# Designing a minibinder for protein unc-45 homolog B-like

The target is protein unc-45 homolog B-like, from Euarchontoglires, possibly a single domain of it.

Target sequence: MCSLLQALIPLALEGTDVGKVKAAHGLAKIAAVSNPDIAFPGERVYEVVRPLVSLLDTQRDGLQNYEALLGLTNLSGRSDKLRQKIFKEKALPDIENYMFENHDQLRQAATECMCNMVMNKEVQERFLADGNDRLKLVVLLCGEEDDKLQNAAAGALAMLTAAHKKLCLKMTQVSLAHGHSSPLE

Starting binder sequence: MKKMIKIAKEMGLDKDPDVKKLLEQLEATDSENKKWRIVRKILKHLGFDIKPSKFTKREEAED

In silico complex, binder last:
Amino acid sequence: MCSLLQALIPLALEGTDVGKVKAAHGLAKIAAVSNPDIAFPGERVYEVVRPLVSLLDTQRDGLQNYEALLGLTNLSGRSDKLRQKIFKEKALPDIENYMFENHDQLRQAATECMCNMVMNKEVQERFLADGNDRLKLVVLLCGEEDDKLQNAAAGALAMLTAAHKKLCLKMTQVSLAHGHSSPLE
Amino acid sequence: MKKMIKIAKEMGLDKDPDVKKLLEQLEATDSENKKWRIVRKILKHLGFDIKPSKFTKREEAED
């Protein structure tokens, strides 16, 4: 196992095009079922992120998509530094894509990954910076009848709403400091 | 899916006539896979670039 991990990471980063994909898929399988602190000790865990995100391309095989989502869900649950790395690798549009898949396992894995990711401040700002357009994705999933998916979506919405509430409260306090009520005629 | 349709209406998404038509189709559909295809069509209409996986593409091509 340790020899395999030592070979897979360099191959996933610097191998041939085919070698990179095969190594990335091997890393995704390990990340999906292992404790990341044990499987990828120290700074190596951050090197796993880019290979896993590369598997989220819908031109990849669906099993590669799924196992990458499971791995990223584990990683995003571990620390904000990992959530930050996943965000910097531009994973969010791809994760959003899988939240609405036909297959419930893909939807569940993607929605759980996003629920972890919204703990990160930059991820929160992405959902809130352009009004509430991306927030609509999460709000719609709160209507899903699957308990696991609904709970993940509700948790994500609660985190995002708390961040938005703080911003709105700050703007309201500035408005009240000027001492005027605006007539809404 | 009934809750999702209610939520979409409360957000005013049905003010767009094309989205309203898709929501009516969604309400009338019993097939789970067809429901999610309609949801993705609604999201695409709202400006989100939602791309189905190979699993979904293969399944929808067989319809």

All structures and binding outcomes here come from computer prediction, and none has been measured.

## K51F

Q: Is predicted binding gained or reduced with K51F?

A: Neither; it is about unchanged. Binder Lys51, in a loop, hydrogen-bonds to target Asn97 through its backbone, and phenylalanine keeps that bond. The side chain seems to matter little here. The starting design remains the baseline.

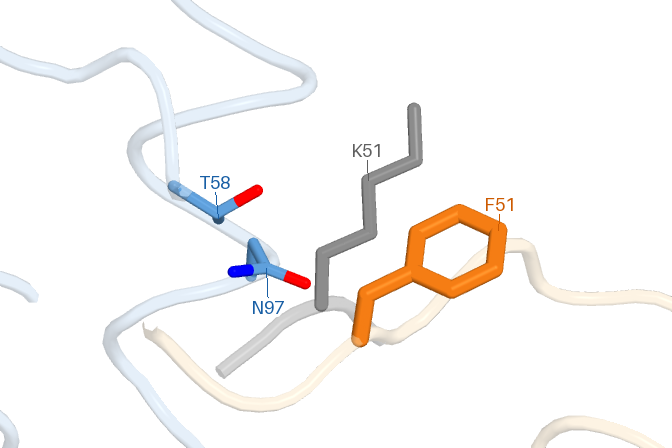
K51F beside target Thr58 and Asn97, with the old side chain gray, the new one orange and target residues blue. These views use one predicted model apiece and draw its polar contacts as dashes; some don't hold up in repeat predictions, and the text doesn't count them.

## M4H and S53A

Q: Are M4H and S53A together tolerated without loss of predicted affinity?

A: No, predicted affinity falls sharply. In the binder's first helix, Met4 rests on target Leu140 and Gly143. The more polar histidine leaves Leu140 and lies against Val139, Cys142 and Gly143. In the binder's loop, Ala53 keeps a backbone bond to target Glu101 but lacks the hydroxyl with which Ser53 also bonds to it. Either loss could matter, and neither replacement is kept.

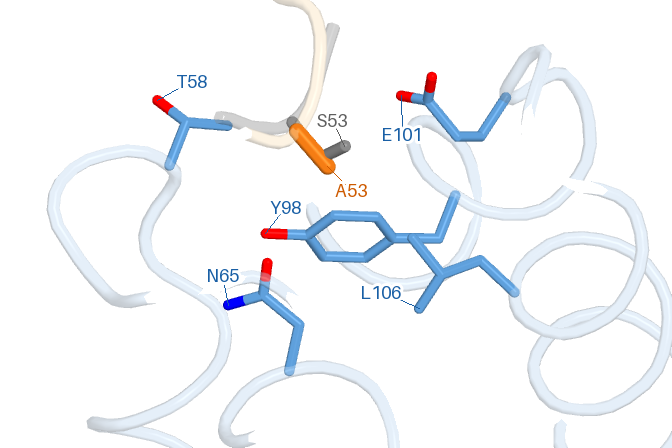
S53A among target Thr58, Tyr98 and Glu101.

## M4H and I50L

Q: What happens to predicted binding when M4H is paired with I50L?

A: It decreases. Binder His4 again gives up target Leu140, as does binder Met11. In the loop, binder Ile50 touches target Asn97 and Phe100, whereas leucine reaches only Asn97. Two weaker mutants now share M4H, which suggests that uncovering Leu140 is costly, though histidine is never tested alone. The baseline stands.

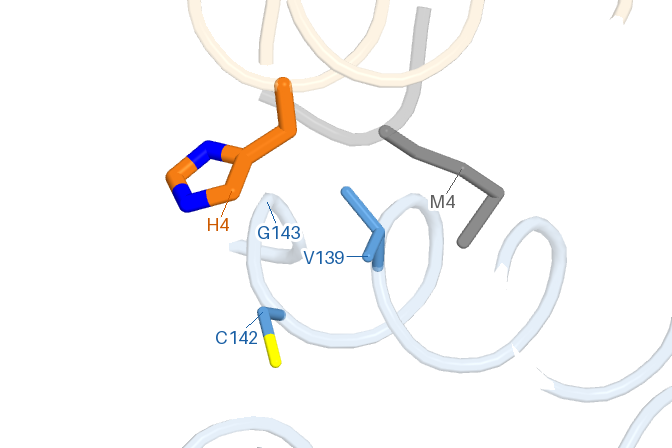
M4H near target Val139, Cys142 and Gly143, with the old binder laid onto the new pose.

## W36Q and I50F

Q: Would the mutant with W36Q and I50F be expected to outcompete the baseline for the target?

A: Plausibly not; they look evenly matched. Trp36, in the binder's third helix, spreads across target Phe100, Arg107, Leu141 and Glu144, while glutamine touches only Asn102. Meanwhile, binder Phe50 keeps target Asn97 and Phe100 and adds Glu96 and Leu137. The new ring may offset the lost one, or Trp36 may matter less than its size suggests. Neither replacement is carried forward.

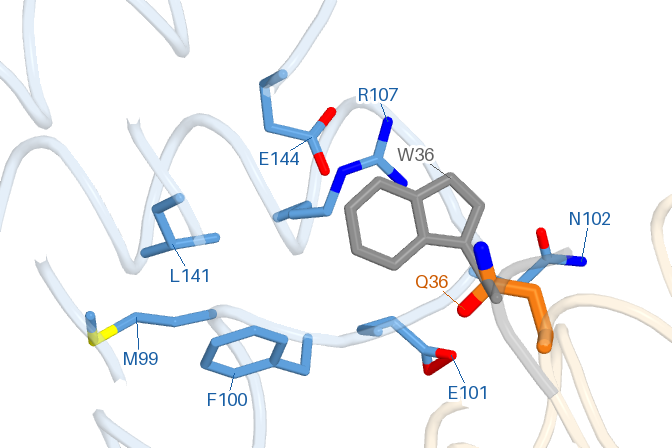
W36Q facing target Phe100, Asn102, Arg107, Leu141 and Glu144.

## K2H

Q: Does K2H raise or lower predicted binding?

A: Neither; it stays about level. Position 2, in the binder's first helix, makes no lasting contact with the target as lysine or as histidine, which probably explains the indifference. The baseline keeps Lys2.

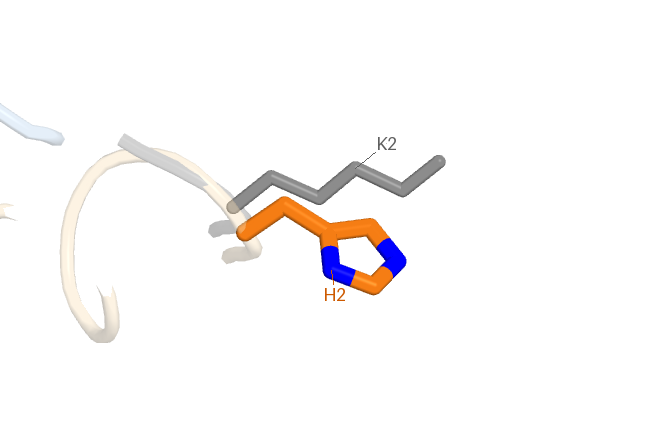
K2H, with no target residue close enough to be drawn.

## R40E

Q: Is R40E tolerated without loss of predicted affinity?

A: No, the predicted loss is large. From the binder's third helix, Arg40 lies against target Phe100 and hydrogen-bonds to its backbone and to Asn102. Glutamate holds none of these contacts. It is shorter, cannot donate a hydrogen bond to a backbone carbonyl, and brings negative charge near target Glu101, all plausible reasons for the drop. Arg40 stays.

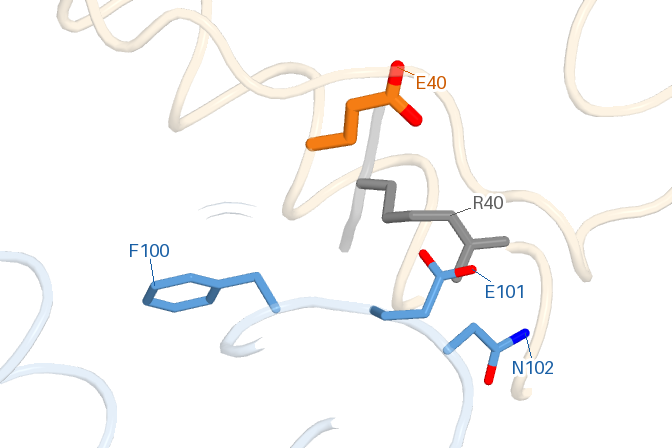
R40E near target Phe100, Glu101 and Asn102.

## I50P

Q: If I50P is introduced, what happens to predicted binding?

A: It stays put, more or less. Proline in this binder loop still touches target Asn97 but lets go of Phe100. That contact therefore seems dispensable, which adds to the suspicion that M4H, more than I50L, weakens the earlier pair. The baseline keeps Ile50.

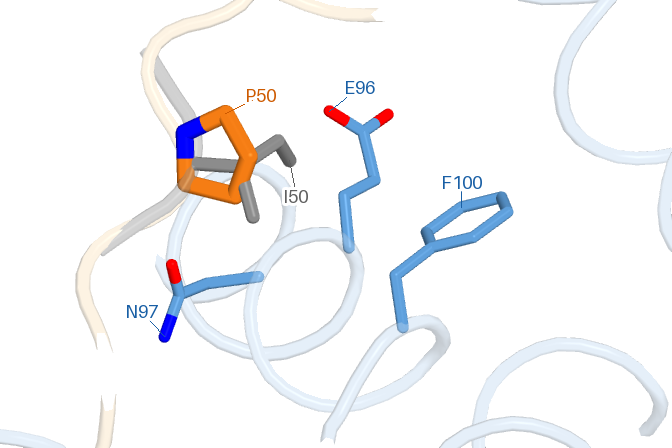
I50P beside target Glu96, Asn97 and Phe100.

## I7K and T56S

Q: Would the mutant with I7K and T56S be expected to outcompete the baseline?

A: Yes, plausibly it would. In the binder's first helix, Ile7 touches target Val139, and the longer lysine extends to Cys142 and Gly143 as well. Binder Met4 also gains a backbone-to-backbone bond with Gly143.

In the binder's fourth helix, Ser56 keeps threonine's hydrogen bond to target Glu101 and adds bonds to Asn102, including its backbone, although binder Glu59 loses its own bond there. The smaller serine may fit this polar loop more easily. The credit cannot be divided, and both replacements enter the new baseline.

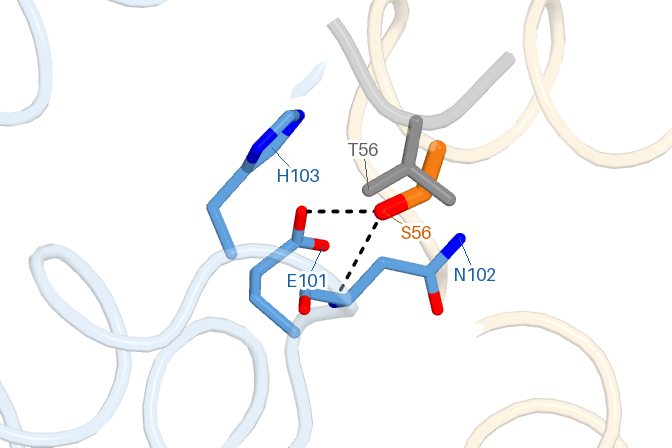
T56S against target Glu101, Asn102 and His103.

## A8W

Q: Is predicted binding gained or reduced with A8W?

A: Reduced, and greatly. Ala8, in the binder's first helix, only grazes target Leu140. Tryptophan presses against that residue and hydrogen-bonds to its backbone, but binder Met11 and Leu13 both lose target Lys136. The bulky ring probably pushes its neighbours out of place, so added contact at one position can cost more elsewhere. Ala8 stays.

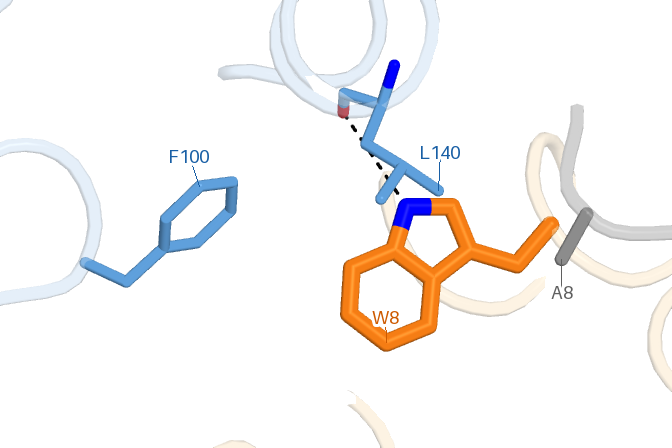
A8W near target Phe100 and Leu140.

## K3R and W36F

Q: Are K3R and W36F tolerated without loss of predicted affinity?

A: No, predicted affinity is lost. In the binder's first helix, Arg3 keeps lysine's contact with target Gly143 and adds a salt bridge to Glu145. Binder Phe36 still covers target Phe100, Asn102 and Arg107 and picks up Glu101, but falls short of Leu141 and Glu144. The smaller ring may be responsible, yet the W36Q mutant gives up those contacts too and holds level, perhaps helped by I50F. The cause is unresolved, and the baseline stands.

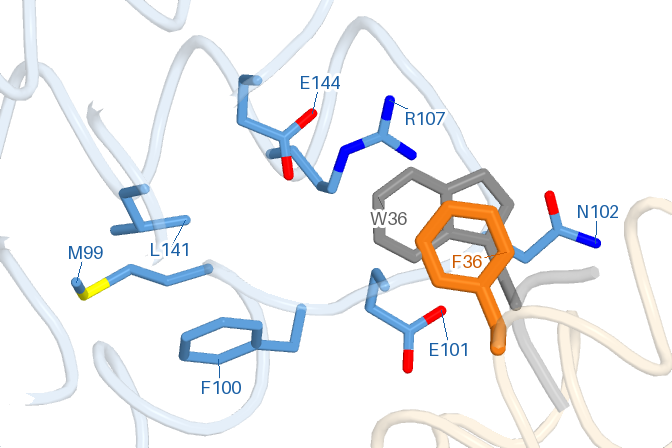
W36F facing target Phe100, Asn102, Arg107, Leu141 and Glu144.

## F48L

Q: What happens to predicted binding with F48L?

A: It holds about steady. Binder Phe48, in the loop, lies across target Asp133, Arg134 and Leu137. Leucine retains Arg134 and Leu137, and binder Ile50 now touches Leu137 too. A sizeable hydrophobic side chain appears to be enough, with no need for a ring. The baseline keeps Phe48.

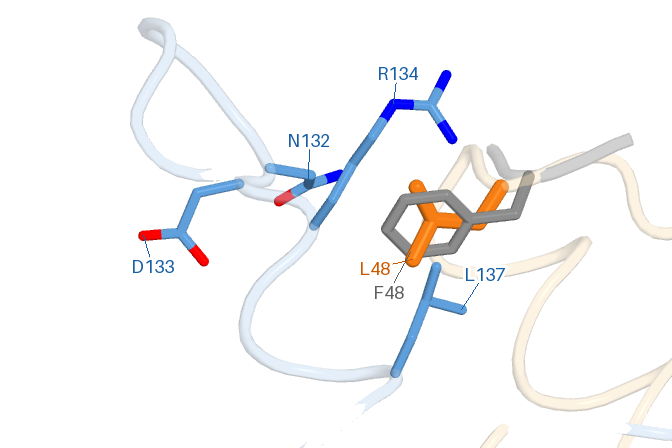
F48L beside target Asp133, Arg134 and Leu137.

## K3R and P52A

Q: Would the mutant with K3R and P52A be expected to outcompete the baseline?

A: No, plausibly it would lose. Binder Arg3 touches target Gly143 just as lysine does, this time without a salt bridge. At binder loop position 52, proline and alanine both merely brush target Thr58 and Glu101. The contacts do not explain the decline. Removing proline may loosen the loop, but K3R is also suspect, since both mutants carrying it fare worse. Neither is kept.

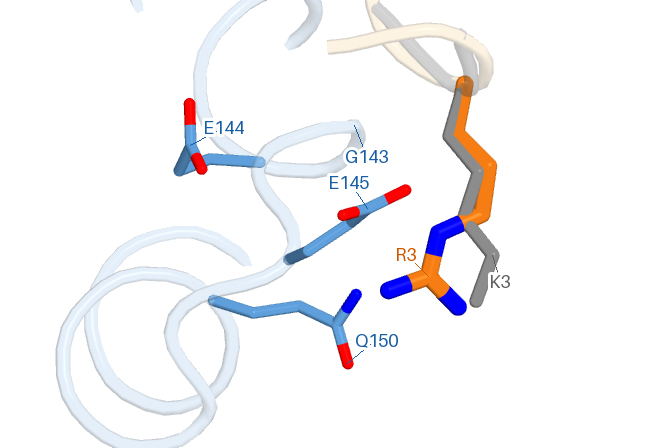
K3R near target Gly143, Glu144 and Glu145.

## S53I and S56I

Q: Is predicted binding gained or reduced with S53I and S56I?

A: Reduced. Binder Ile53 keeps the backbone bond to target Glu101 and leans on Tyr98, but cannot make serine's side-chain bond. Binder Ile56 gives up the bonds to target Glu101 and Asn102 and only skims Arg60 and Asp61. This polar patch probably prefers hydroxyl partners to hydrocarbon, though the share of each replacement is unknown. Both serines stay.

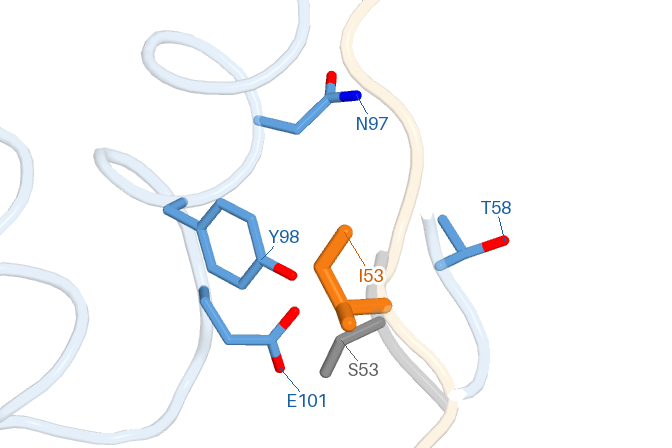
S53I among target Thr58, Asn97, Tyr98 and Glu101.

## F48N and E59V

Q: Can the binder take F48N and E59V without loss of predicted affinity?

A: No, predicted affinity drops steeply. Small, polar Asn48 leaves target Arg134 and scarcely reaches Asp133 and Leu137, while nearby binder Ile50 loses target Glu96 and Phe100. Position 59, in the binder's fourth helix, hardly meets target Asn102 as either glutamate or valine. Lost hydrophobic cover at position 48 is thus the likelier cause, consistent with leucine being tolerated there, though it is not isolated. The baseline stands.

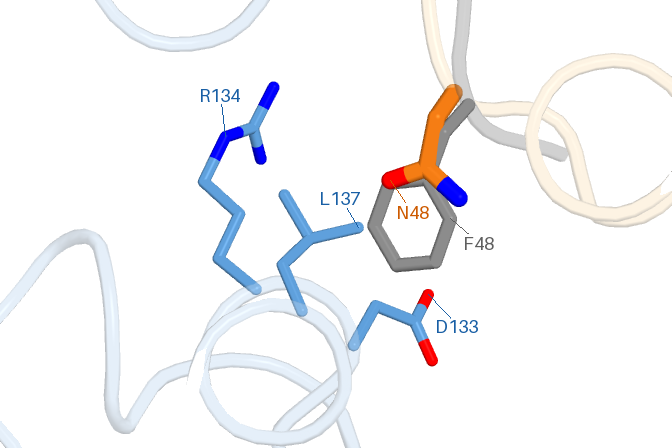
F48N beside target Asp133, Arg134 and Leu137.

## M4L

Q: What happens to predicted binding when M4L is introduced?

A: It stays about where it is. Binder Leu4 packs less against target Gly143 but keeps the backbone bond to it and, unlike histidine, still covers Leu140. This supports the idea that position 4 needs a hydrophobic side chain reaching Leu140. The baseline keeps Met4.

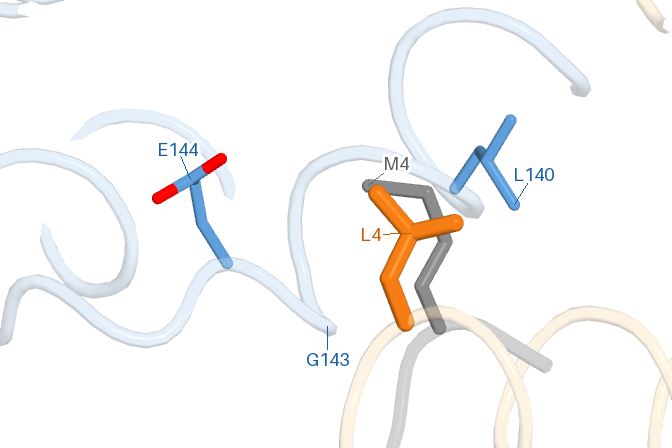
M4L against target Leu140, Gly143 and Glu144.

## L43A

Q: Would the L43A mutant be expected to outcompete the baseline?

A: No, it would plausibly come off worse. Leu43, in the binder's third helix, sits against target Phe100 and Leu137. Alanine loses Phe100 and only just reaches Leu137, probably leaving a gap between hydrophobic surfaces that new contacts elsewhere do not make up for. Leu43 stays.

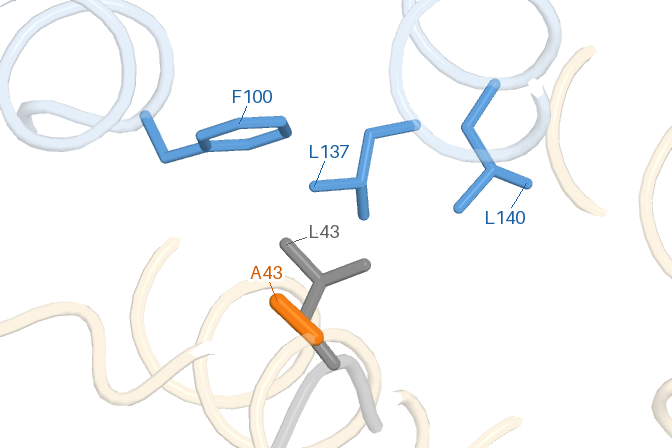
L43A facing target Phe100, Leu137 and Leu140.

## M1S

Q: Is predicted binding gained or reduced with M1S?

A: Gained. Met1, at the binder's tip, lies at the very edge of target Glu144 and Glu145, and serine makes no lasting contact at all. Elsewhere, binder Lys35 gains a salt bridge to Glu144, while binder Ser56 loses a bond to target Asn102. Any benefit seems indirect: a small polar residue may suit this acidic edge better and leave room for the salt bridge. M1S joins the baseline.

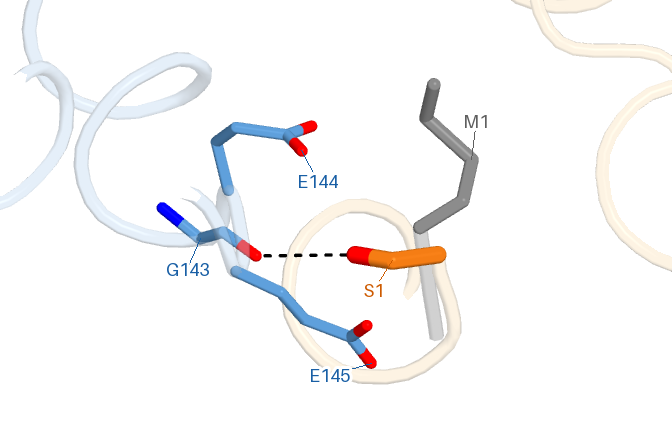
M1S near target Gly143, Glu144 and Glu145.

## The best design

The best design carries M1S, I7K and T56S. It is predicted to bind far better than the start, and its modelled interface is confident.

Final binder sequence: SKKMIKKAKEMGLDKDPDVKKLLEQLEATDSENKKWRIVRKILKHLGFDIKPSKFSKREEAED

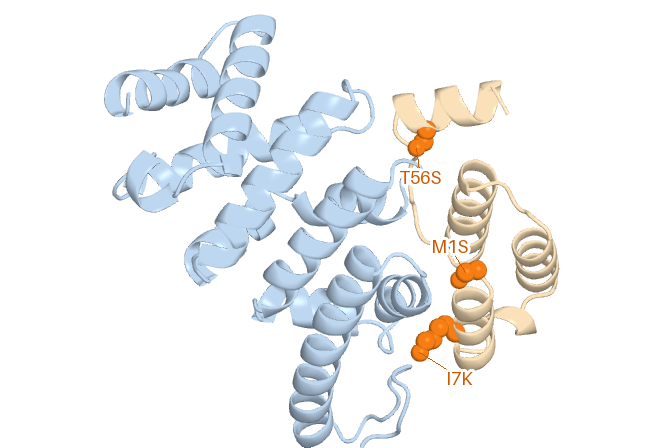
The whole final complex, with the target pale blue, the binder pale orange and side chains that differ from the start as orange spheres.

## What this target wants from a binder

The predictions favor hydrophobic cover over target Phe100, Leu137 and Leu140: leucine at binder position 43, phenylalanine or leucine at 48, and methionine or leucine at 4. Binder Trp36 makes broad contact, though its necessity is unsettled. Positions 2, 50 and 51 appear more forgiving.

Around target Phe100, Glu101 and Asn102, they favor hydrogen-bond donors, namely binder Arg40 and serines at 53 and 56. Near target Val139 to Glu145, they favor serine at binder position 1 and lysine at 7, though Lys7 is supported only together with Ser56.

The predictions argue against glutamate at binder position 40, tryptophan's bulk at 8 and alanine at 43. With less certainty, because the evidence comes from paired replacements, they also discourage histidine at 4, arginine at 3, asparagine at 48 and removing the hydroxyls at 53 and 56.